# Fitting a nanobody to a winged helix domain

An exposed β-strand poses a particular chemical problem: a partner has to satisfy backbone hydrogen-bonding groups while also fitting the side chains around them. Here the target is a winged helix DNA-binding domain-containing protein from Actinomycetes. The site combines short strands, helix ends and loops carrying both positive and negative charges.

Target sequence: MGSDARFDESIHAPTRLRLCALLRPVDYAEFSTITATLAVSEANLSKTIKNLVDLGYVATSKETSPDRPDSRRRTNVSLTGRGRLAFDRHLAALQDLADSSRVDAIPTAPPPVP

Starting binder, a 122-residue nanobody (VHH): QVQLQESGGGLVQAGGSLRLSCAASGSTDSIDIMGWYRQAPGKEREFVATIVNERFTDYADSVKGRFTISRDNAKNTVYLQMNSLKPEDTAVYYCAVANYGNIRDPETYPYWGQGTQVTVSS

A model of the two together, with the target as the first chain:
Amino acid sequence: MGSDARFDESIHAPTRLRLCALLRPVDYAEFSTITATLAVSEANLSKTIKNLVDLGYVATSKETSPDRPDSRRRTNVSLTGRGRLAFDRHLAALQDLADSSRVDAIPTAPPPVP
Amino acid sequence: QVQLQESGGGLVQAGGSLRLSCAASGSTDSIDIMGWYRQAPGKEREFVATIVNERFTDYADSVKGRFTISRDNAKNTVYLQMNSLKPEDTAVYYCAVANYGNIRDPETYPYWGQGTQVTVSS
């Protein structure tokens, strides 16, 4: 497990969480690749990215596409160092929750004495 | 509060090389984005190159293949290696840092250096 576990409500929303998970193992991902991979609308992804940028978790680079002068610009999306740390802590918190639900047989401890 | 100090500018003939440095000091514990912009006389400040953390780099099309950005996080310093310089590269080069945002948008950057002059003669 990484650093200290800390549940982060701001990235637990389904699309935000999936975006962070997609970005975590790579240096960046293109907007169109993200929409295809997560099967989300461009509007939903755009709003999700904006929210994560506002939180300080994401950086973007918006490029002009020379192949499509009348189409949308390309956007590359990357987790910041803060975003990576927040996601790692959040994932650790989720793992702790999962581990407590799968407790193996544990020797009986004596009851606490007041 | 972050202070930025650029160095390495100068006069060089076309085809030459320069290496710019920018040292960050002050409250530097969360600088994720470090980059270079330039401004020629009478023109708007334009994006040159940016590095996010130590891995994601992005360059303006006009400098790809000639310029290389890198950083040393232990020294909080970003570098711009400029090779095959052209007269069109003549400008004041500014270092900029940010924590998040669109790395190609100058409004993303709350902290800027004073600038260093690069002059490329033919």

Structures and binding outcomes alike come from a computer model that assesses predicted interfaces, and none is measured. Residues are numbered sequentially along each chain, without an antibody numbering scheme. Each design makes one substitution in the template, meaning the best binder so far, and is compared with it.

## CDR2 beside the target's D27 loop

Owing to R55K, the predicted complex strengthens. The binder's CDR2 arginine rests against target D27, and lysine does the same, keeping a positive charge near that acid. Elsewhere, binder R104 loses a hydrogen bond to target S61. The slimmer lysine may fit more easily, though the contacts offer no clear reason for the gain. K55 enters the template.

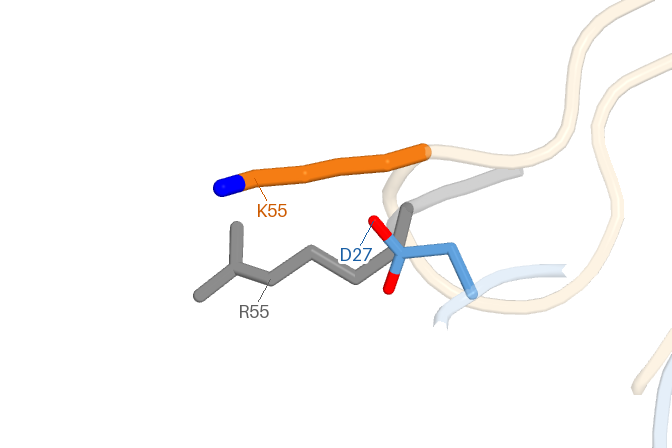
R55K beside target D27, with the old side chain in gray, the new one in orange and target residues in blue. Each close-up shows one of several predicted models, with close polar atoms joined by dashes; some don't hold up in repeat predictions, and the text doesn't count them.

## CDR3 and the surrounding loops

The predicted affinity of the Y100R variant falls behind the template's. In CDR3, tyrosine lies against target V53 and G56, where a helix ends. Arginine keeps the G56 contact and hydrogen-bonds to the backbone of target D54, but leaves V53 and brings its charge close to target R82. Hydrogen bonds also shift elsewhere. Repulsion and lost packing plausibly outweigh the gains, and Y100 stays.

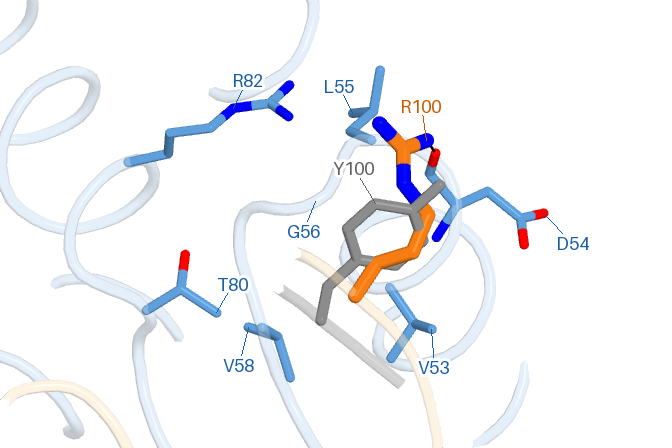
Y100R with target V53, D54, G56 and R82 among the residues drawn.

Swap in R104Y and the binder is expected to be much weaker. In the template, this CDR3 arginine packs against target E63 and forms a salt bridge with it. Neutral tyrosine cannot supply that pairing, which may be why the model finds no reliable placement for the variant. R104 is retained.

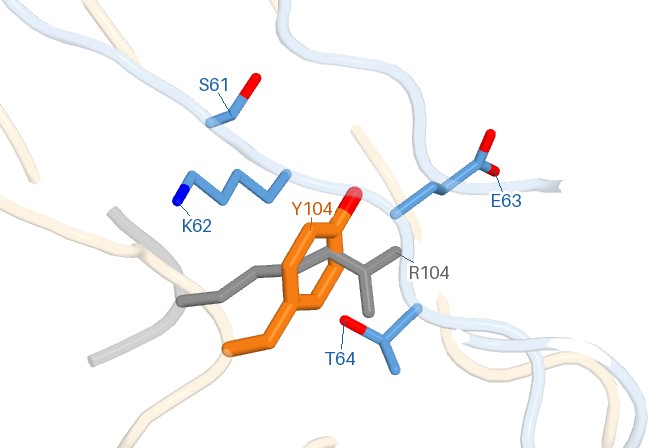
R104Y alongside target S61, K62, E63 and T64.

For D32E, the computed verdict is a badly impaired binder. The CDR1 aspartate sits against target T80 and hydrogen-bonds to the backbone of G81. Glutamate carries the same charge, yet gives no dependable complex. Its extra methylene probably pushes the carboxylate beyond the backbone group it needs to meet, so the template keeps D32.

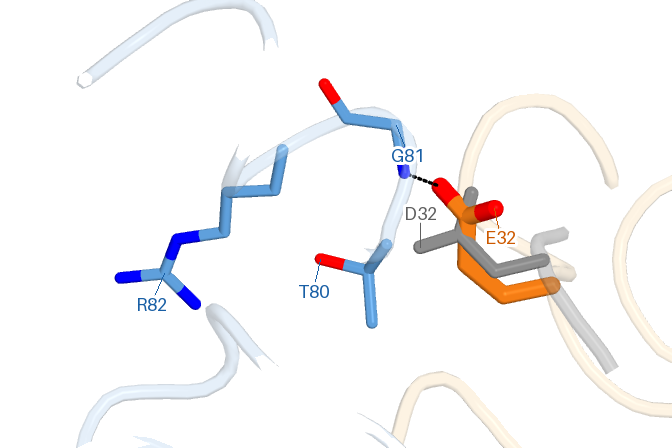
D32E near target T80, G81 and R82.

With V52A, the modelled complex weakens sharply. This CDR2 valine covers A59 on the target's strand, and with alanine the binding mode becomes uncertain. Removing two methyl groups opposite such a small residue would be expected to leave a gap. V52 remains.

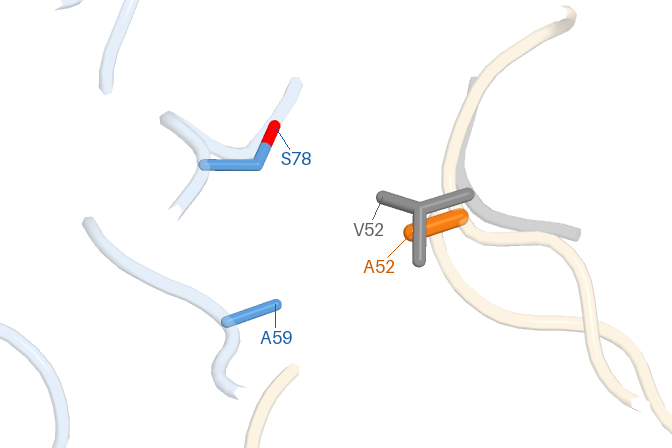
V52A opposite target A59 and S78.

Set against the template, Y100E comes out far behind in predicted affinity. Tyrosine's contacts with target V53 and G56 give way to an unresolved pose. A helix's C-terminal end exposes backbone carbonyls, which would make poor neighbours for a carboxylate. The substitution is dropped.

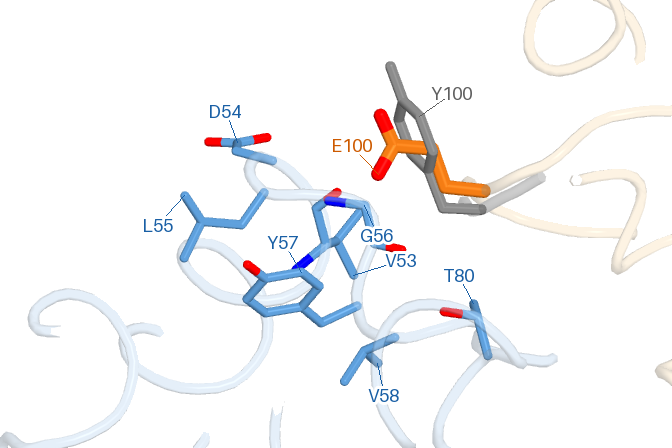
Y100E laid onto the earlier design's pose, near target V53, D54, G56 and V58.

Introduce D105G and the binder is predicted to become far weaker. This CDR3 aspartate has no consistent contact with the target, so the contacts cannot explain why the glycine variant fails to settle into a pose. Glycine might loosen the loop that presents the neighbouring residues. D105 stays.

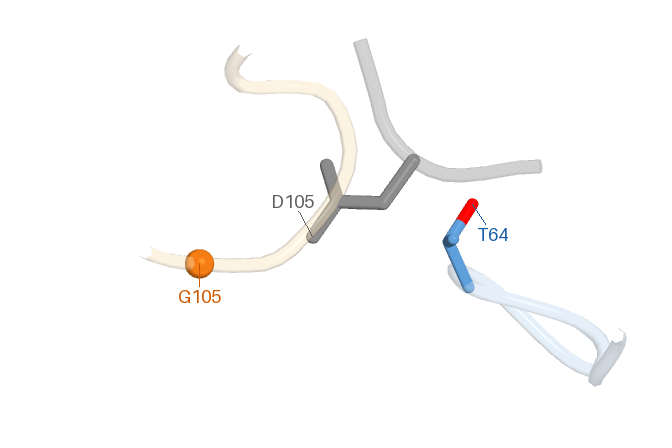
D105G laid onto the earlier design's pose, near target T64.

S30G is judged a severely impaired binder in the model. The CDR1 serine makes no lasting target contact, and glycine only grazes target R82. Again the contacts leave the loss unexplained, and added loop flexibility is only a possibility. The template is unchanged.

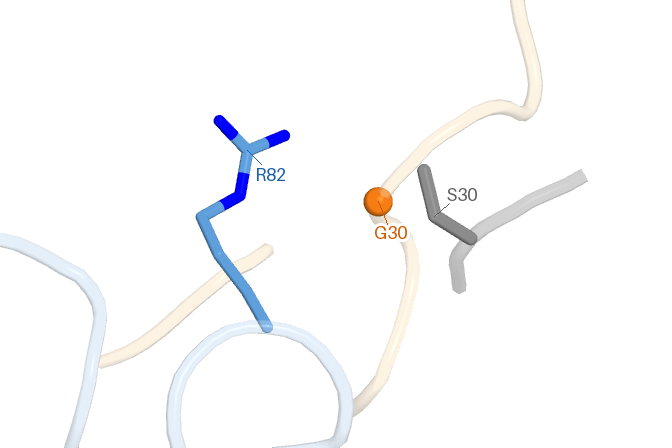
S30G near target R82.

## CDR3 where helix meets strand

Y100W greatly weakens the predicted complex. Tryptophan is aromatic like tyrosine, but the model cannot place this variant with any assurance. The broader double ring may not fit where tyrosine meets target V53 and G56. It is not carried forward.

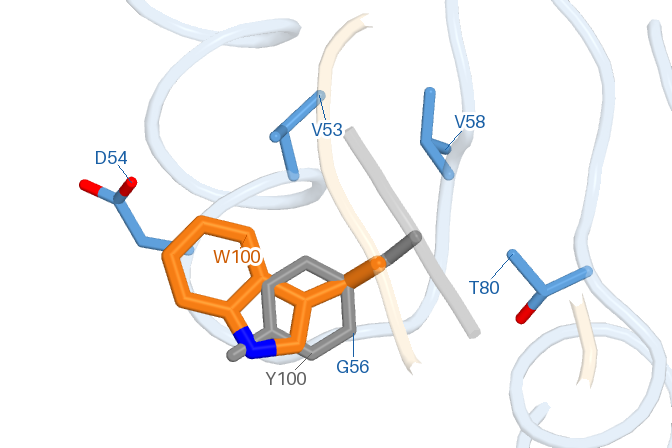
Y100W with target V53, D54, G56, V58 and T80.

The computed affinity of Y100N trails the template's. Asparagine preserves contact with target V53 and G56 and adds a hydrogen bond to the V53 backbone. Binder D32 gains contacts with target G81 and the R82 backbone, while binder R104 regains its bond to target S61. These additions do not explain a decline, and they show that a richer contact pattern need not score better. Y100 is kept.

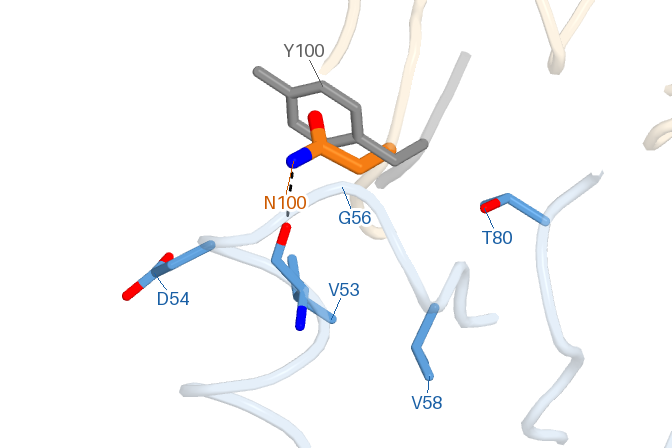
Y100N with target V53, D54, G56, V58 and T80.

Put in G101L and the expected result is a much weaker binder. The backbone of this CDR3 glycine hydrogen-bonds to the backbones of target V58 and T60, pairing with the edge of the strand. Leucine yields no trustworthy pose, probably because its side chain obstructs that close approach. G101 remains.

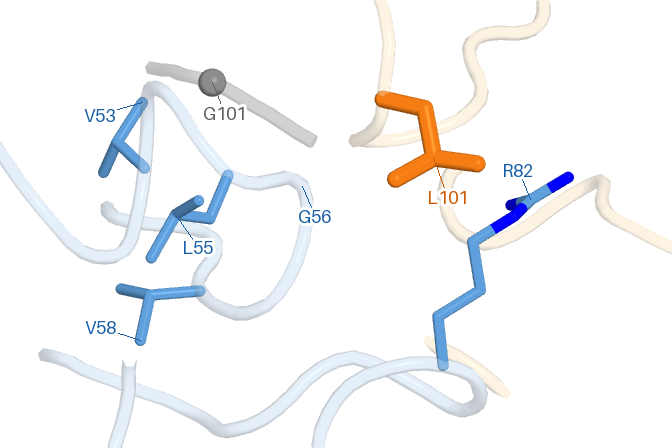
G101L laid onto the earlier design's pose, near target V53, G56, V58 and R82.

For Y100S, the modelled verdict is an improved binder. Serine gives up tyrosine's packing on target V53, hydrogen-bonds to that residue's backbone instead, and still touches G56. Binder D32 gains a bond to the target's R82 backbone, although binder D61 comes near the like-charged target E63.

Asparagine makes the same new hydrogen bonds and fares worse, so those bonds alone cannot account for the gain. A compact hydroxyl may simply fit this corner with less strain. S100 joins K55 in the template.

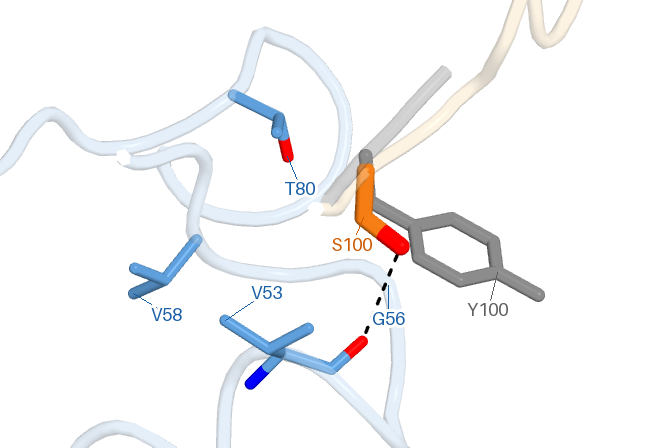
Y100S with target V53, G56, V58 and T80.

Owing to N102Y, the complex is predicted to strengthen. The CDR3 asparagine touches target K62 and hydrogen-bonds to its backbone. Tyrosine trades that bond for broad packing across target V53, T60, K62 and T64, and binder F56 also reaches target T60.

There are costs: binder D32 and D58 lose hydrogen bonds to target R82 and S61, respectively, and binder R104 approaches the positive target R73. However, binder D61 is no longer close to target E63. The ring's coverage of methyl groups and the lysine's hydrocarbon chain probably tips the balance. The template now carries R55K/Y100S/N102Y.

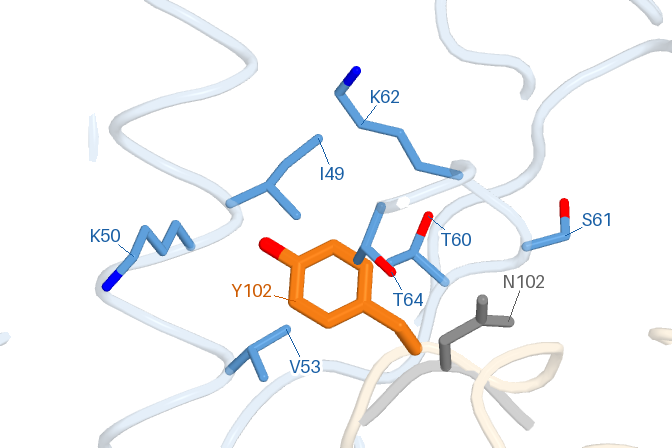
N102Y with target V53, T60, K62 and T64 among the residues drawn.

## CDR2 and CDR3 along the target's strands

In predicted affinity, F56I lands far behind the template. The CDR2 phenylalanine spreads over target Y28, T60, S61, N76, V77 and S78. Isoleucine reaches only D27 and Y28, abandoning the strands. Both side chains are hydrophobic, so the ring's reach and flat shape appear to be what matters. F56 stays.

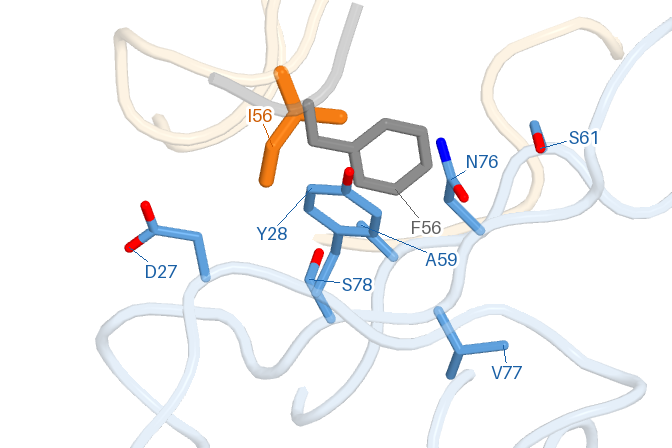
F56I with target D27, Y28, S61, N76, V77 and S78 among the residues drawn.

Swap in S100L and the computed binding becomes much weaker. Serine sits against target G56 in this template, whereas leucine leaves the pose undetermined. A branched, nonpolar side chain may suit this backbone-lined corner poorly. Size cannot be the whole explanation, since the larger tyrosine is accommodated in earlier designs. S100 is retained.

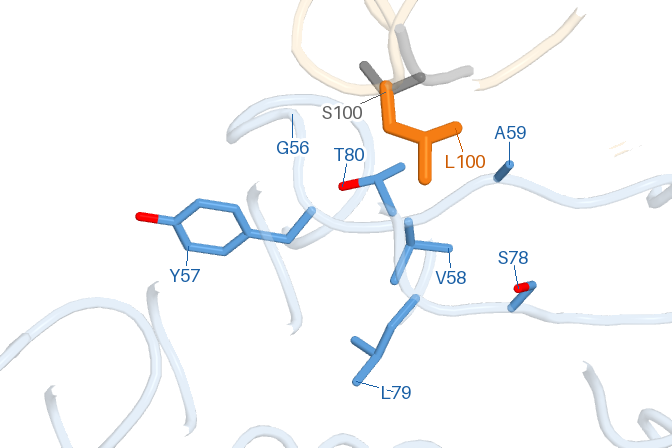
S100L laid onto the earlier design's pose, near target G56, V58, A59 and T80.

G101K receives the verdict of a heavily impaired binder in the prediction. Glycine's backbone pairing with target V58 and T60 is again replaced by an unreliable pose. Since charged lysine and nonpolar leucine fare alike, the likely requirement is glycine's lack of a side chain or its backbone freedom. The template keeps G101.

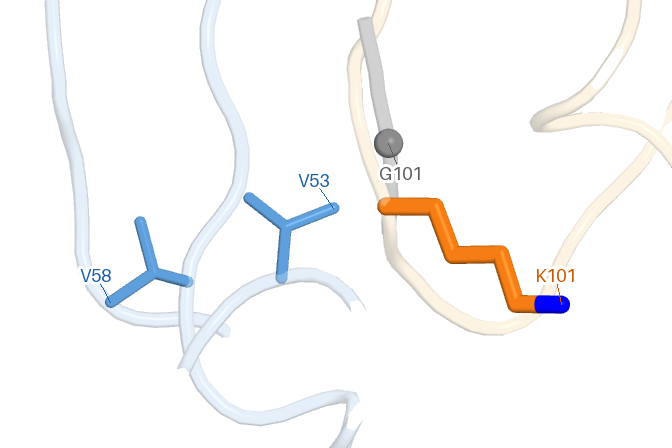
G101K near target V53 and V58.

With Y102G, the modelled complex weakens markedly. Tyrosine's spread over target V53, T60, K62 and T64 shrinks to a faint touch on T60. Binder F56 also loses target T60 and N76, and binder K55 nears the positive target R84. Binder D32 and D58 recover their hydrogen bonds and R104 moves clear of target R73, but this does not compensate. The result supports the ring's packing as the source of its benefit, and Y102 stays.

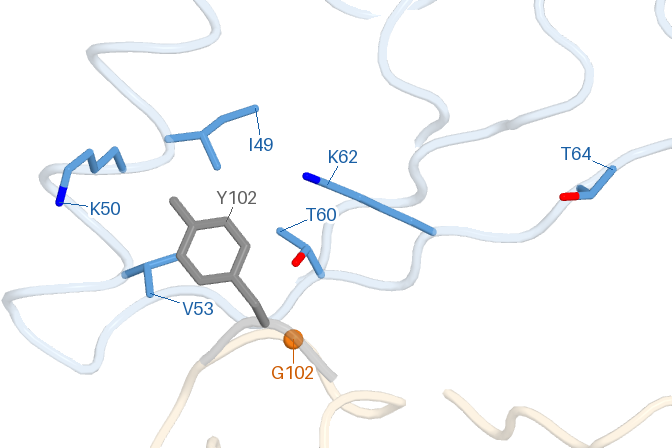
Y102G with target V53, T60, K62 and T64 among the residues drawn.

The expected affinity of V52Y falls well below the template's. Valine rests on target A59, while tyrosine only brushes A59, S61, N76 and S78. Binder F56 shifts toward target D27 and loses T60, S61 and N76, despite new hydrogen bonds from binder N53 and S100. The larger ring seems to displace its neighbour. Together with the alanine result, this suggests a space suited to valine, which is retained.

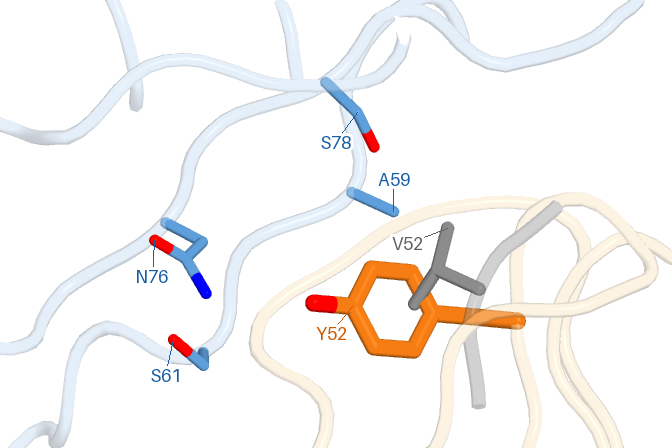
V52Y opposite target A59, S61, N76 and S78.

## The assembled interface

The best design overall is R55K/Y100S/N102Y. It is predicted to bind far better than the starting nanobody, and its interface is modelled with confidence.

Final sequence: QVQLQESGGGLVQAGGSLRLSCAASGSTDSIDIMGWYRQAPGKEREFVATIVNEKFTDYADSVKGRFTISRDNAKNTVYLQMNSLKPEDTAVYYCAVANSGYIRDPETYPYWGQGTQVTVSS

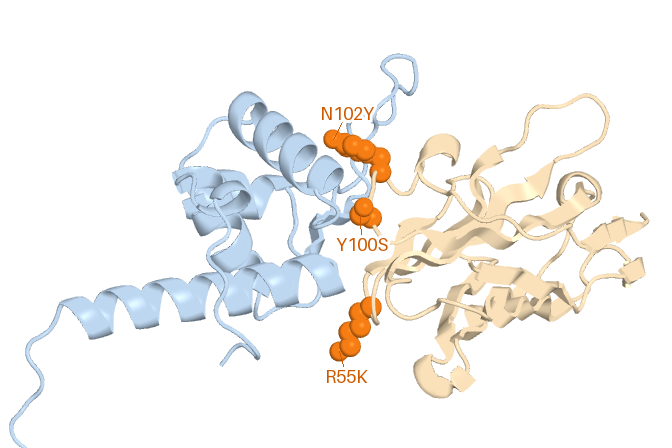
The whole final complex, with the target in pale blue, the binder in pale orange and side chains that differ from the start as orange spheres.

## What this target wants from a binder

The predictions favor a CDR3 that pairs with the target's strand, with binder G101 bonding to the backbones of target V58 and T60, and binder I103 to that of T60. Aromatic rings cover the nearby surfaces: binder Y102 on target V53, T60, K62 and T64, and binder F56 across target Y28 and the strands. Binder V52, alongside I33, supplies medium-sized hydrophobic packing on target A59.

Around this core, the predictions favor serine at binder position 100 beside target G56, a short aspartate at 32 for the target's G81 backbone, lysine at 55 near target D27, and arginine at 104 opposite target E63. Binder S30 and D105 are also worth preserving, and D105 hydrogen-bonds to target T64 in the final model.

In the binder, the predictions argue against a side chain at 101, a charge, leucine, tryptophan or asparagine at 100, and the loss of either ring at 56 or 102. They also disfavor shrinking or greatly enlarging V52, lengthening D32, and placing glycine at 30 or 105. Close fit appears to matter more here than additional hydrogen bonds.